The binder covers a patch of β-strands and neighbouring loops on an EfeO-type cupredoxin-like domain-containing protein from Nitrospira. This surface mixes a tryptophan, leucines, a methionine and prolines with polar and charged groups. The starting design, a 66-residue minibinder, meets it with two helices that follow an N-terminal loop.

Target sequence: MRFPAAHRAIRSAGLCIGAGLLAACAAVSPGTDSVPTHHIQIQNGVTPQRLDVHVGDEIRWHNLRSEPVKISLLSHLSGSGVSCQTGFSSFGSLDDTATIPPNGYVSLCFSQAGSIQYNVWLNLDDPLRSMTPTARIVVSTRPT

Starting binder: DPFDFFFNNDDDGDGSSSYRIKQLRFLMEMVLEHARKKGLSDEELEKLIKEALKWFKEMQKAQQAQ

Computed backbone of the complex, before any changes:
Amino acid sequence: MRFPAAHRAIRSAGLCIGAGLLAACAAVSPGTDSVPTHHIQIQNGVTPQRLDVHVGDEIRWHNLRSEPVKISLLSHLSGSGVSCQTGFSSFGSLDDTATIPPNGYVSLCFSQAGSIQYNVWLNLDDPLRSMTPTARIVVSTRPT
Amino acid sequence: DPFDFFFNNDDDGDGSSSYRIKQLRFLMEMVLEHARKKGLSDEELEKLIKEALKWFKEMQKAQQAQ
Repeated sequence: MRFPAAHRAIRSAGLCIGAGLLAACAAVSPGTDSVPTHHIQIQNGVTPQRLDVHVGDEIRWHNLRSEPVKISLLSHLSGSGVSCQTGFSSFGSLDDTATIPPNGYVSLCFSQAGSIQYNVWLNLDDPLRSMTPTARIVVSTRPT
Repeated sequence: DPFDFFFNNDDDGDGSSSYRIKQLRFLMEMVLEHARKKGLSDEELEKLIKEALKWFKEMQKAQQAQ
């Protein structure tokens, strides 16, 4: 009885608690949110039109309109240049466009320094004349 | 050819012609999706494409003047 299965219970309960020794200190993980999140608002245009960030920062585009909008990145997105994404995936791969639902957001984290230009289409039912002026994100290396 | 001005734009600041290609691609995708949703005839679609390319050329001039 003790040999076949009793050791699994000790392993599961004791080791987890022991290894979780006040993981409360470590679980308040200072490293999980170590990078800022920058917010871009989309309403009648894109605000701000230029955003300066550092590598690894998160950028969120918030659609404040009651209709869906579409963002088109003019820079090529490679998997090695992006460390996070929400909404920029198509058919399981990274896409340079995203549709942002009403009152929703999409996001990217850039892992390489550079300049990213983009446009937003404010009215998907009238593609002519609904494109915002080209906006820019400048990604620099973090000072050490 | 409606795409000739696209490839004749050699304002080359770090891939600026590739930016115009992507903007044009995105515009055409939206025009075609709009035409599909509305059930536009071939004639209506041709008119829309011509209008879109004219607008795109004017928009590029405005961006370059900034």

All structures and binding changes here are computed, not measured, and reflect how a structure prediction model rates each variant's interface. Each round alters the parent sequence, the best design so far. Changed residues belong to the binder, and the partners they touch belong to the target.

## Round 1: F26N

Phe26, in the binder's first helix, rests against the target's Lys70, Ser72, Thr97 and Trp121. What F26N does, in essence, is boost predicted binding. Asn26 only grazes Ser72, Leu73, Leu74 and Trp121, so the gain may come from removing a rigid ring that fits this partly polar site poorly. The change is kept.

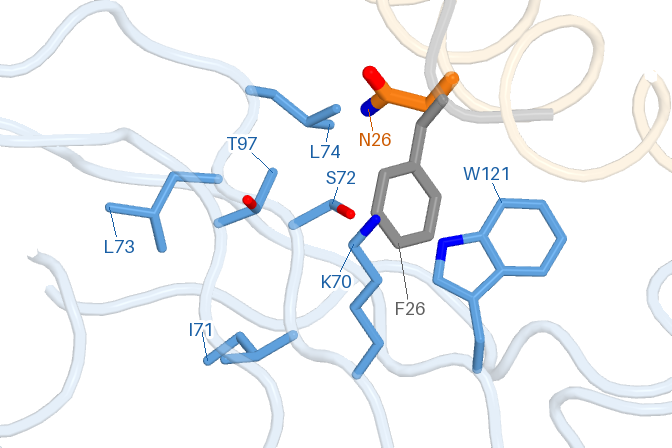
F26N beside target Lys70, Ser72, Thr97 and Trp121, with the old side chain gray, the new one orange and target residues blue. Each close-up shows one of several predicted models, with close polar atoms joined by dashes; the text follows the consensus of the predictions, so the two can differ.

## Round 2: F5L and N26M

Phe5, in the loop, has no lasting partner, and Asn26 only brushes the target. Incorporating F5L and N26M is not expected to alter affinity, and the parent sequence stands. Met26 regains the partners of Phe26, apparently without its penalty, which suggests that the ring's shape mattered more than its hydrophobicity.

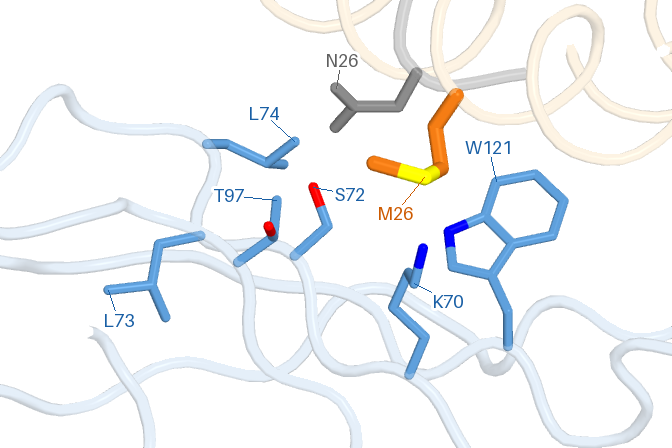
N26M near target Lys70, Ser72, Thr97 and Trp121.

## Round 3: K22A

Lys22, in the first helix, lies against target Leu74 and forms a salt bridge with Asp96. The binder bearing K22A is predicted to stick about as well as the parent sequence, which is retained. Ala22 still touches Leu74 in a shifted pose, so the salt bridge appears dispensable.

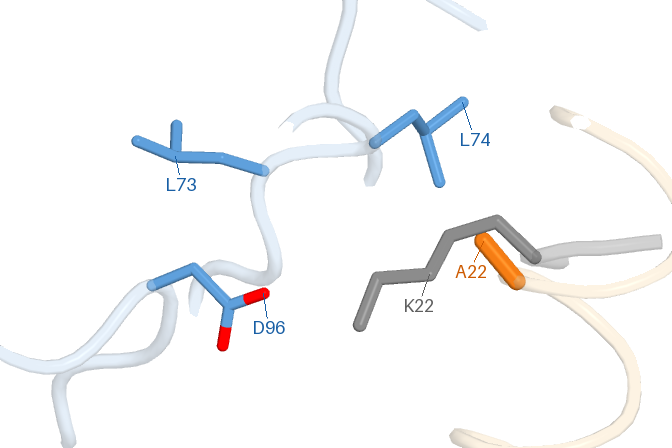
K22A with target Leu73, Leu74 and Asp96.

## Round 4: K22Y and L27H

Lys22 meets target Leu74 and Asp96, while Leu27, on the same helix, leans on Trp121. What K22Y and L27H do is sharply reduce predicted binding, and both are dropped. No reliable pose emerges. Polar histidine may suit the tryptophan surface poorly, or tyrosine may crowd its site, but the effects cannot be separated.

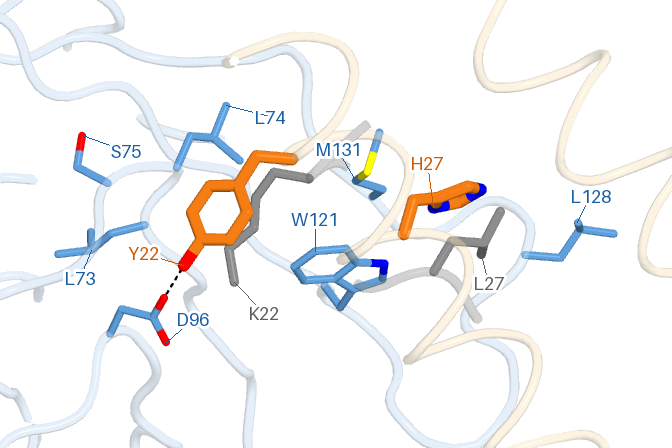
K22Y and L27H with target Leu74, Asp96, Trp121 and Met131.

## Round 5: F7L and Q63E

Phe7, in the loop, makes no persistent contact, and Gln63, in the second helix, just reaches target Thr134. Incorporating F7L and Q63E raises predicted affinity, and both enter the parent sequence. Glu63 hydrogen-bonds to the backbone and side chain of Thr134, while Leu7 stays unengaged. A carboxylate is a good acceptor for both groups and plausibly explains the gain, though neither change is tested alone.

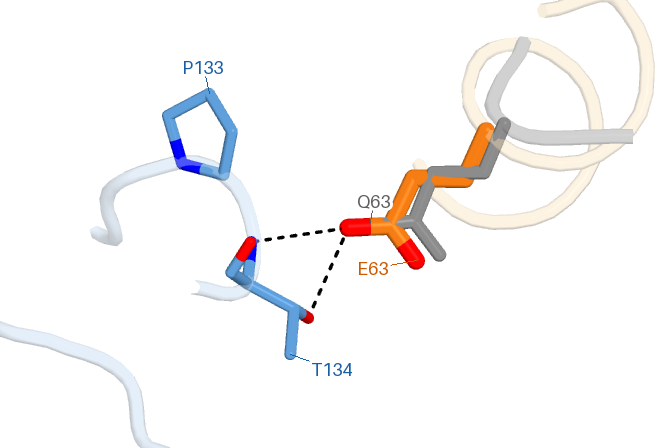
Q63E beside target Pro133 and Thr134.

## Round 6: Y19Q

Tyr19, in the first helix, rests on target Leu74. The binder bearing Y19Q holds on about as well as the parent sequence in the model, so tyrosine stays. The pose moves, and Gln19 keeps Leu74 while hydrogen-bonding to Gln117. That bond may merely replace bonds to water.

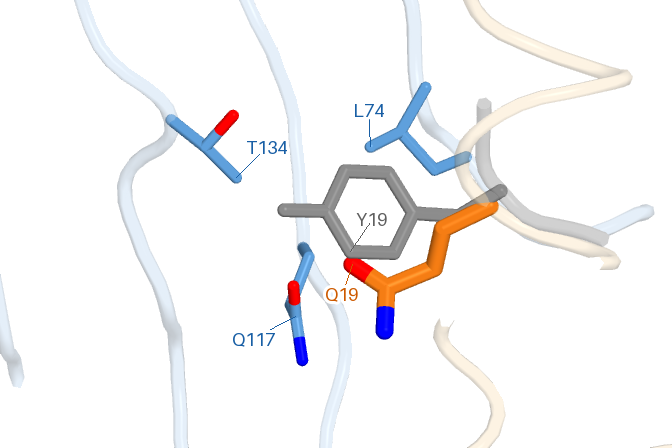
Y19Q with target Leu74, Gln117 and Thr134.

## Round 7: D1E and A52R

Asp1 has no regular partner, and Ala52, in the second helix, skims target Leu128. The effect of D1E and A52R is to reduce predicted binding, and neither is kept. Glu1 remains free, while Arg52 forms a salt bridge with Asp126 and touches Pro127 and Leu128. The pose shifts, perhaps because arginine needs more room than the site offers.

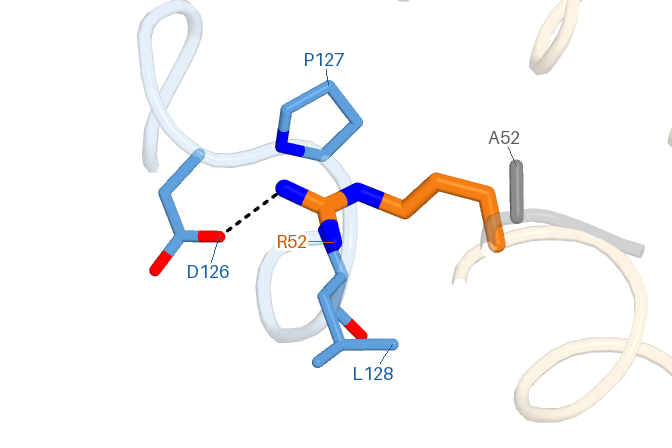
A52R near target Asp126, Pro127 and Leu128.

## Round 8: K37R and A52R

Lys37, in the first helix, currently lacks a stable contact, and Ala52 lightly touches target Leu128. Incorporating K37R and A52R lowers computed affinity, so the pair is discarded. Arg37 pairs with Asp125, and Arg52 lies against Leu128. Suspicion falls on A52R, shared with the previous round, which sets a long, charged side chain against a hydrophobic one.

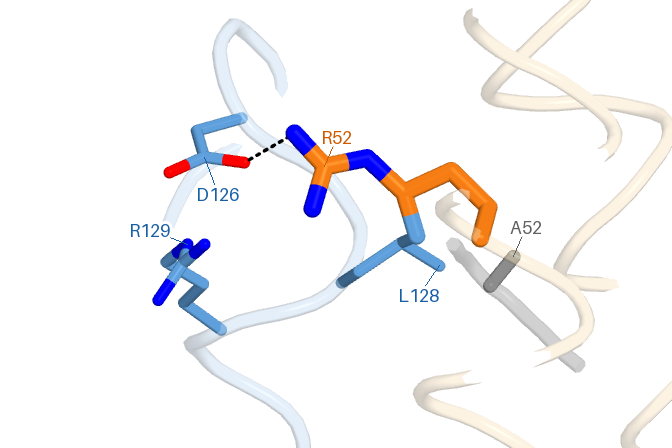
A52R with target Asp126, Leu128 and Arg129.

## Round 9: M30H

Met30, in the first helix, nestles against target Trp121, Leu124 and Pro127. The binder bearing M30H is predicted to stick less well than the parent sequence and is set aside. His30 keeps the same neighbours in a shifted pose. A stiff, polar ring probably suits this nonpolar patch less well than flexible methionine.

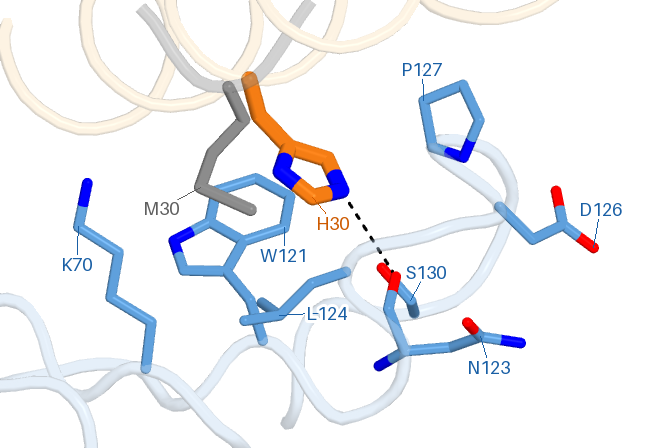
M30H among target Trp121, Leu124 and Pro127.

## Round 10: F3Y and F6Y

Neither Phe3 nor Phe6, both in the loop, settles on the target. What F3Y and F6Y do is leave predicted binding much as it was, and neither is adopted. Tyr3 stays free and Tyr6 only grazes Gln112, so the added hydroxyls seem to find little use.

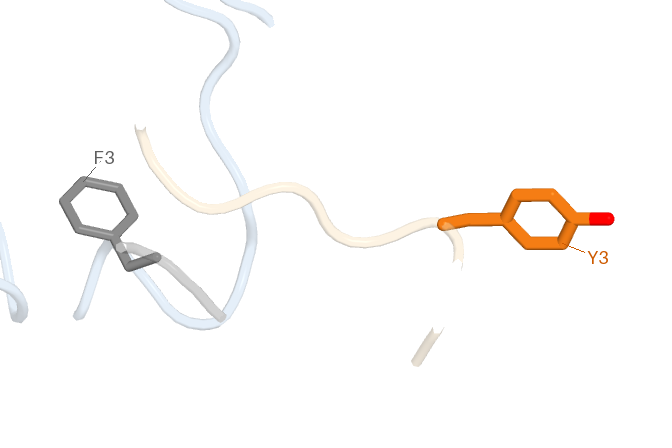
F3Y, with the old binder laid onto the new pose and no target residue close enough to draw.

## Round 11: D1Q

Asp1, at the binder's N-terminus, has no fixed partner. Incorporating D1Q leaves modelled affinity about level, and the parent sequence stands. In a shifted pose, Gln1 brushes target Gln112, and binder Phe5 meets Gly81 and Gln112. Such loop contacts may be too loose to matter.

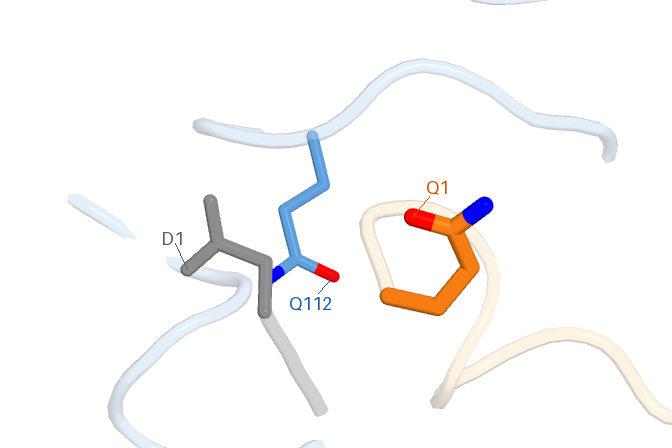
D1Q beside target Gln112.

## Round 12: M59F

Met59, in the second helix, touches target Met131. The binder bearing M59F is predicted to stick far better than the parent sequence and replaces it. Phe59 spans Met131 and Pro133, while binder Asn26 settles against Trp121 and binder Glu63 against Thr134. Aromatic rings pair well with both methionine and proline, and this broader face probably seats the helices more firmly.

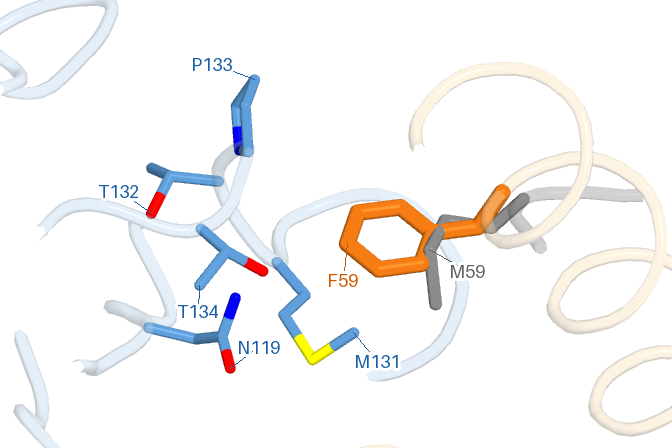
M59F with target Met131, Pro133 and Thr134.

## Round 13: H34Y

His34, in the first helix, lies against target Asp125 and Pro127. H34Y essentially leaves computed binding as it was and is not kept. Tyr34 touches the same pair, suggesting that either ring can cover this loop.

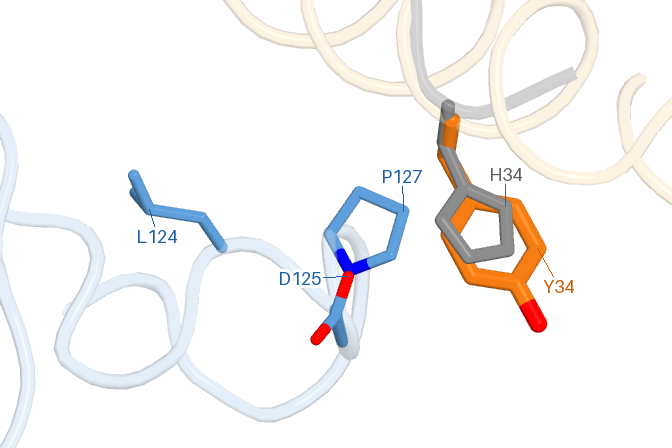
H34Y near target Leu124, Asp125 and Pro127.

## Round 14: P2I and M30A

Pro2, in the loop, is unengaged, while Met30 now contacts target Lys70, Trp121 and Leu124. Incorporating P2I and M30A makes little difference to predicted affinity, and neither is retained. Ile2 stays free and Ala30 keeps only Trp121, although binder Lys38 gains a salt bridge to Asp125. Set beside M30H, this suggests that the site tolerates lost bulk better than a polar ring.

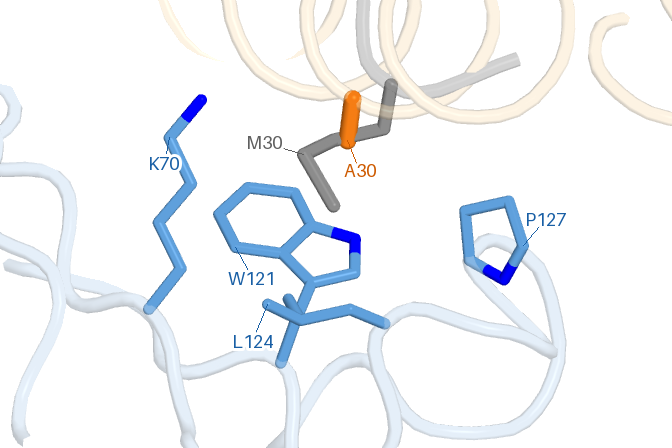
M30A with target Lys70, Trp121, Leu124 and Pro127.

## Round 15: K37R and W55F

Lys37 has no consistent partner, and Trp55, in the second helix, covers target Leu128, Arg129 and Met131. The binder bearing K37R and W55F is expected to stick better than the parent sequence, and both changes are carried forward.

Arg37 forms a salt bridge with Asp125 and a hydrogen bond to the Leu124 backbone, while Phe55 keeps Leu128 and Met131. The pose shifts, pairing binder Glu33 with target Lys70 and bringing binder Ala52 onto Leu128. Arginine's reach, a closer fit around the smaller ring, or both could be responsible.

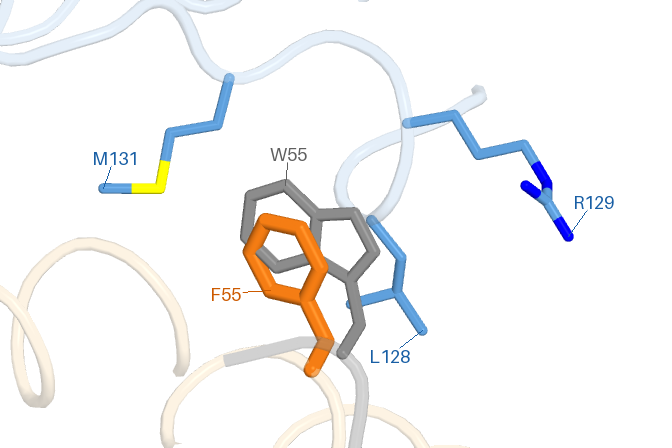
W55F beside target Leu128, Arg129 and Met131.

## Round 16: N8Y and F55I

Asn8, in the loop, makes no lasting contact, and Phe55 rests on target Leu128 and Met131. What N8Y and F55I do is leave predicted binding about the same, so the parent sequence remains. Tyr8 is free and Ile55 loses Met131. Binder Glu51 may compensate by touching Leu128 and forming a salt bridge with Arg129.

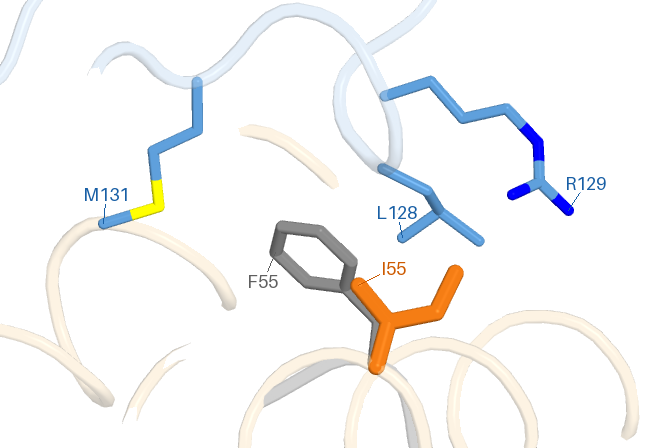
F55I with target Leu128, Arg129 and Met131.

## Round 17: Y19L

Tyr19 now lies across target Leu74 and Gln117. Incorporating Y19L is not predicted to alter affinity appreciably, and tyrosine stays. Leu19 covers the same residues, so neither the ring nor its hydroxyl seems essential.

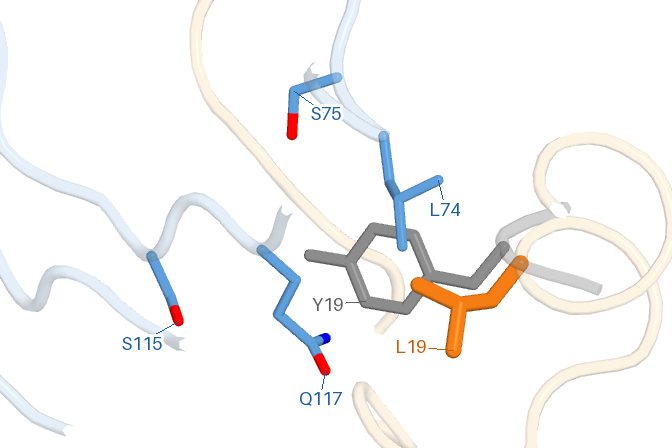
Y19L near target Leu74 and Gln117.

## Round 18: L7Y

In the current parent sequence, Leu7 sits against target Phe110, Gln112 and Ile116. The binder bearing L7Y sticks about equally well in the model, and leucine is retained. Tyr7 loses those contacts, but binder Phe6 moves onto Phe110, Gly114 and Ile116. One hydrophobic loop residue can apparently stand in for another.

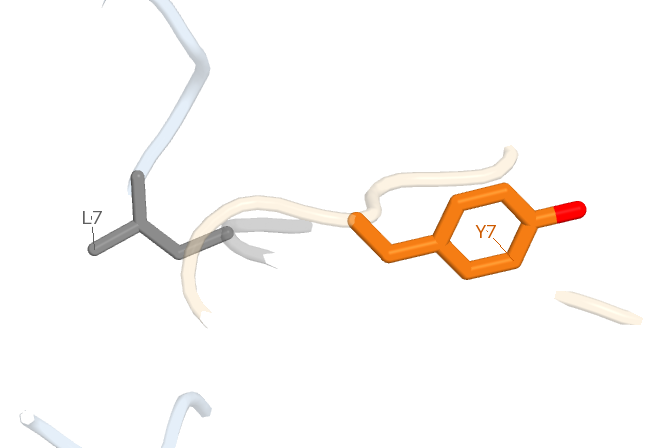
L7Y, with the old binder superimposed on the new pose and no target residue near enough to show.

## Round 19: D4Y and H34Y

Asp4, in the loop, lacks a settled partner, and His34 touches target Asp125 and Pro127. Together, D4Y and H34Y leave computed binding essentially unchanged, and neither is kept. Tyr4 skims Ser78 and Tyr34 preserves the histidine's contacts, again suggesting that the two rings are interchangeable at position 34.

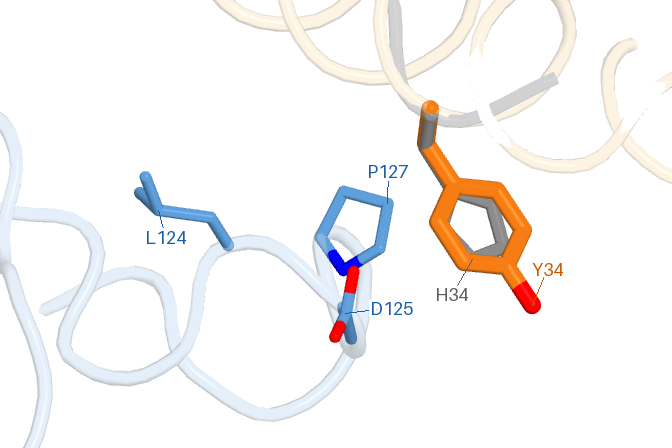
H34Y beside target Leu124, Asp125 and Pro127.

## The final design and the target's preferences

The best design is the one from round 15. It carries F7L, F26N, K37R, W55F, M59F and Q63E, has a confidently modelled interface, and is predicted to bind far better than the starting design.

Final binder: DPFDFFLNNDDDGDGSSSYRIKQLRNLMEMVLEHARRKGLSDEELEKLIKEALKFFKEFQKAEQAQ

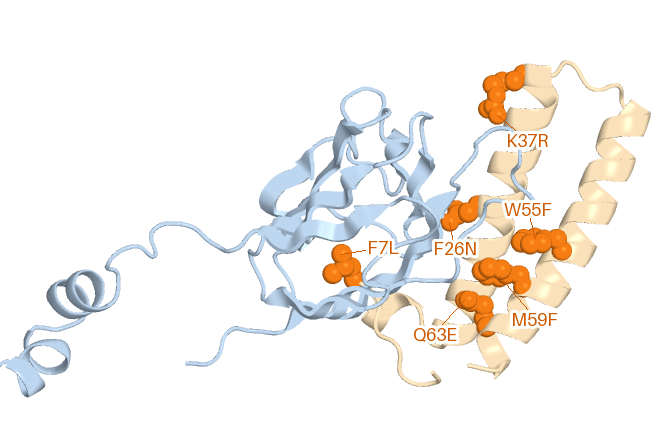
The final complex, with the target pale blue, the binder pale orange and side chains that differ from the start as orange spheres.

The predictions favor a hydrophobic centre over target Trp121, Leu128, Met131 and Pro133. On the binder, the clearest preference is for phenylalanine at position 59. Leu27 and Met30 cover the tryptophan, while Ala52 and Phe55 meet target Leu128, with isoleucine apparently tolerated at 55. Position 26 does better with asparagine, or seemingly methionine, than with phenylalanine.

At the rim, the favored design places Glu63 on target Thr134 and Arg37 on target Asp125, although each arrived with a second change. Binder positions 19 and 34 accept alternatives, position 22 can spare its salt bridge, and changes confined to the N-terminal loop make little difference.

The predictions argue against histidine at 30, probably against arginine at 52, and strongly against combining Tyr22 with His27. On this surface they appear to reward a good fit to the nonpolar patches more reliably than an extra hydrogen bond or salt bridge.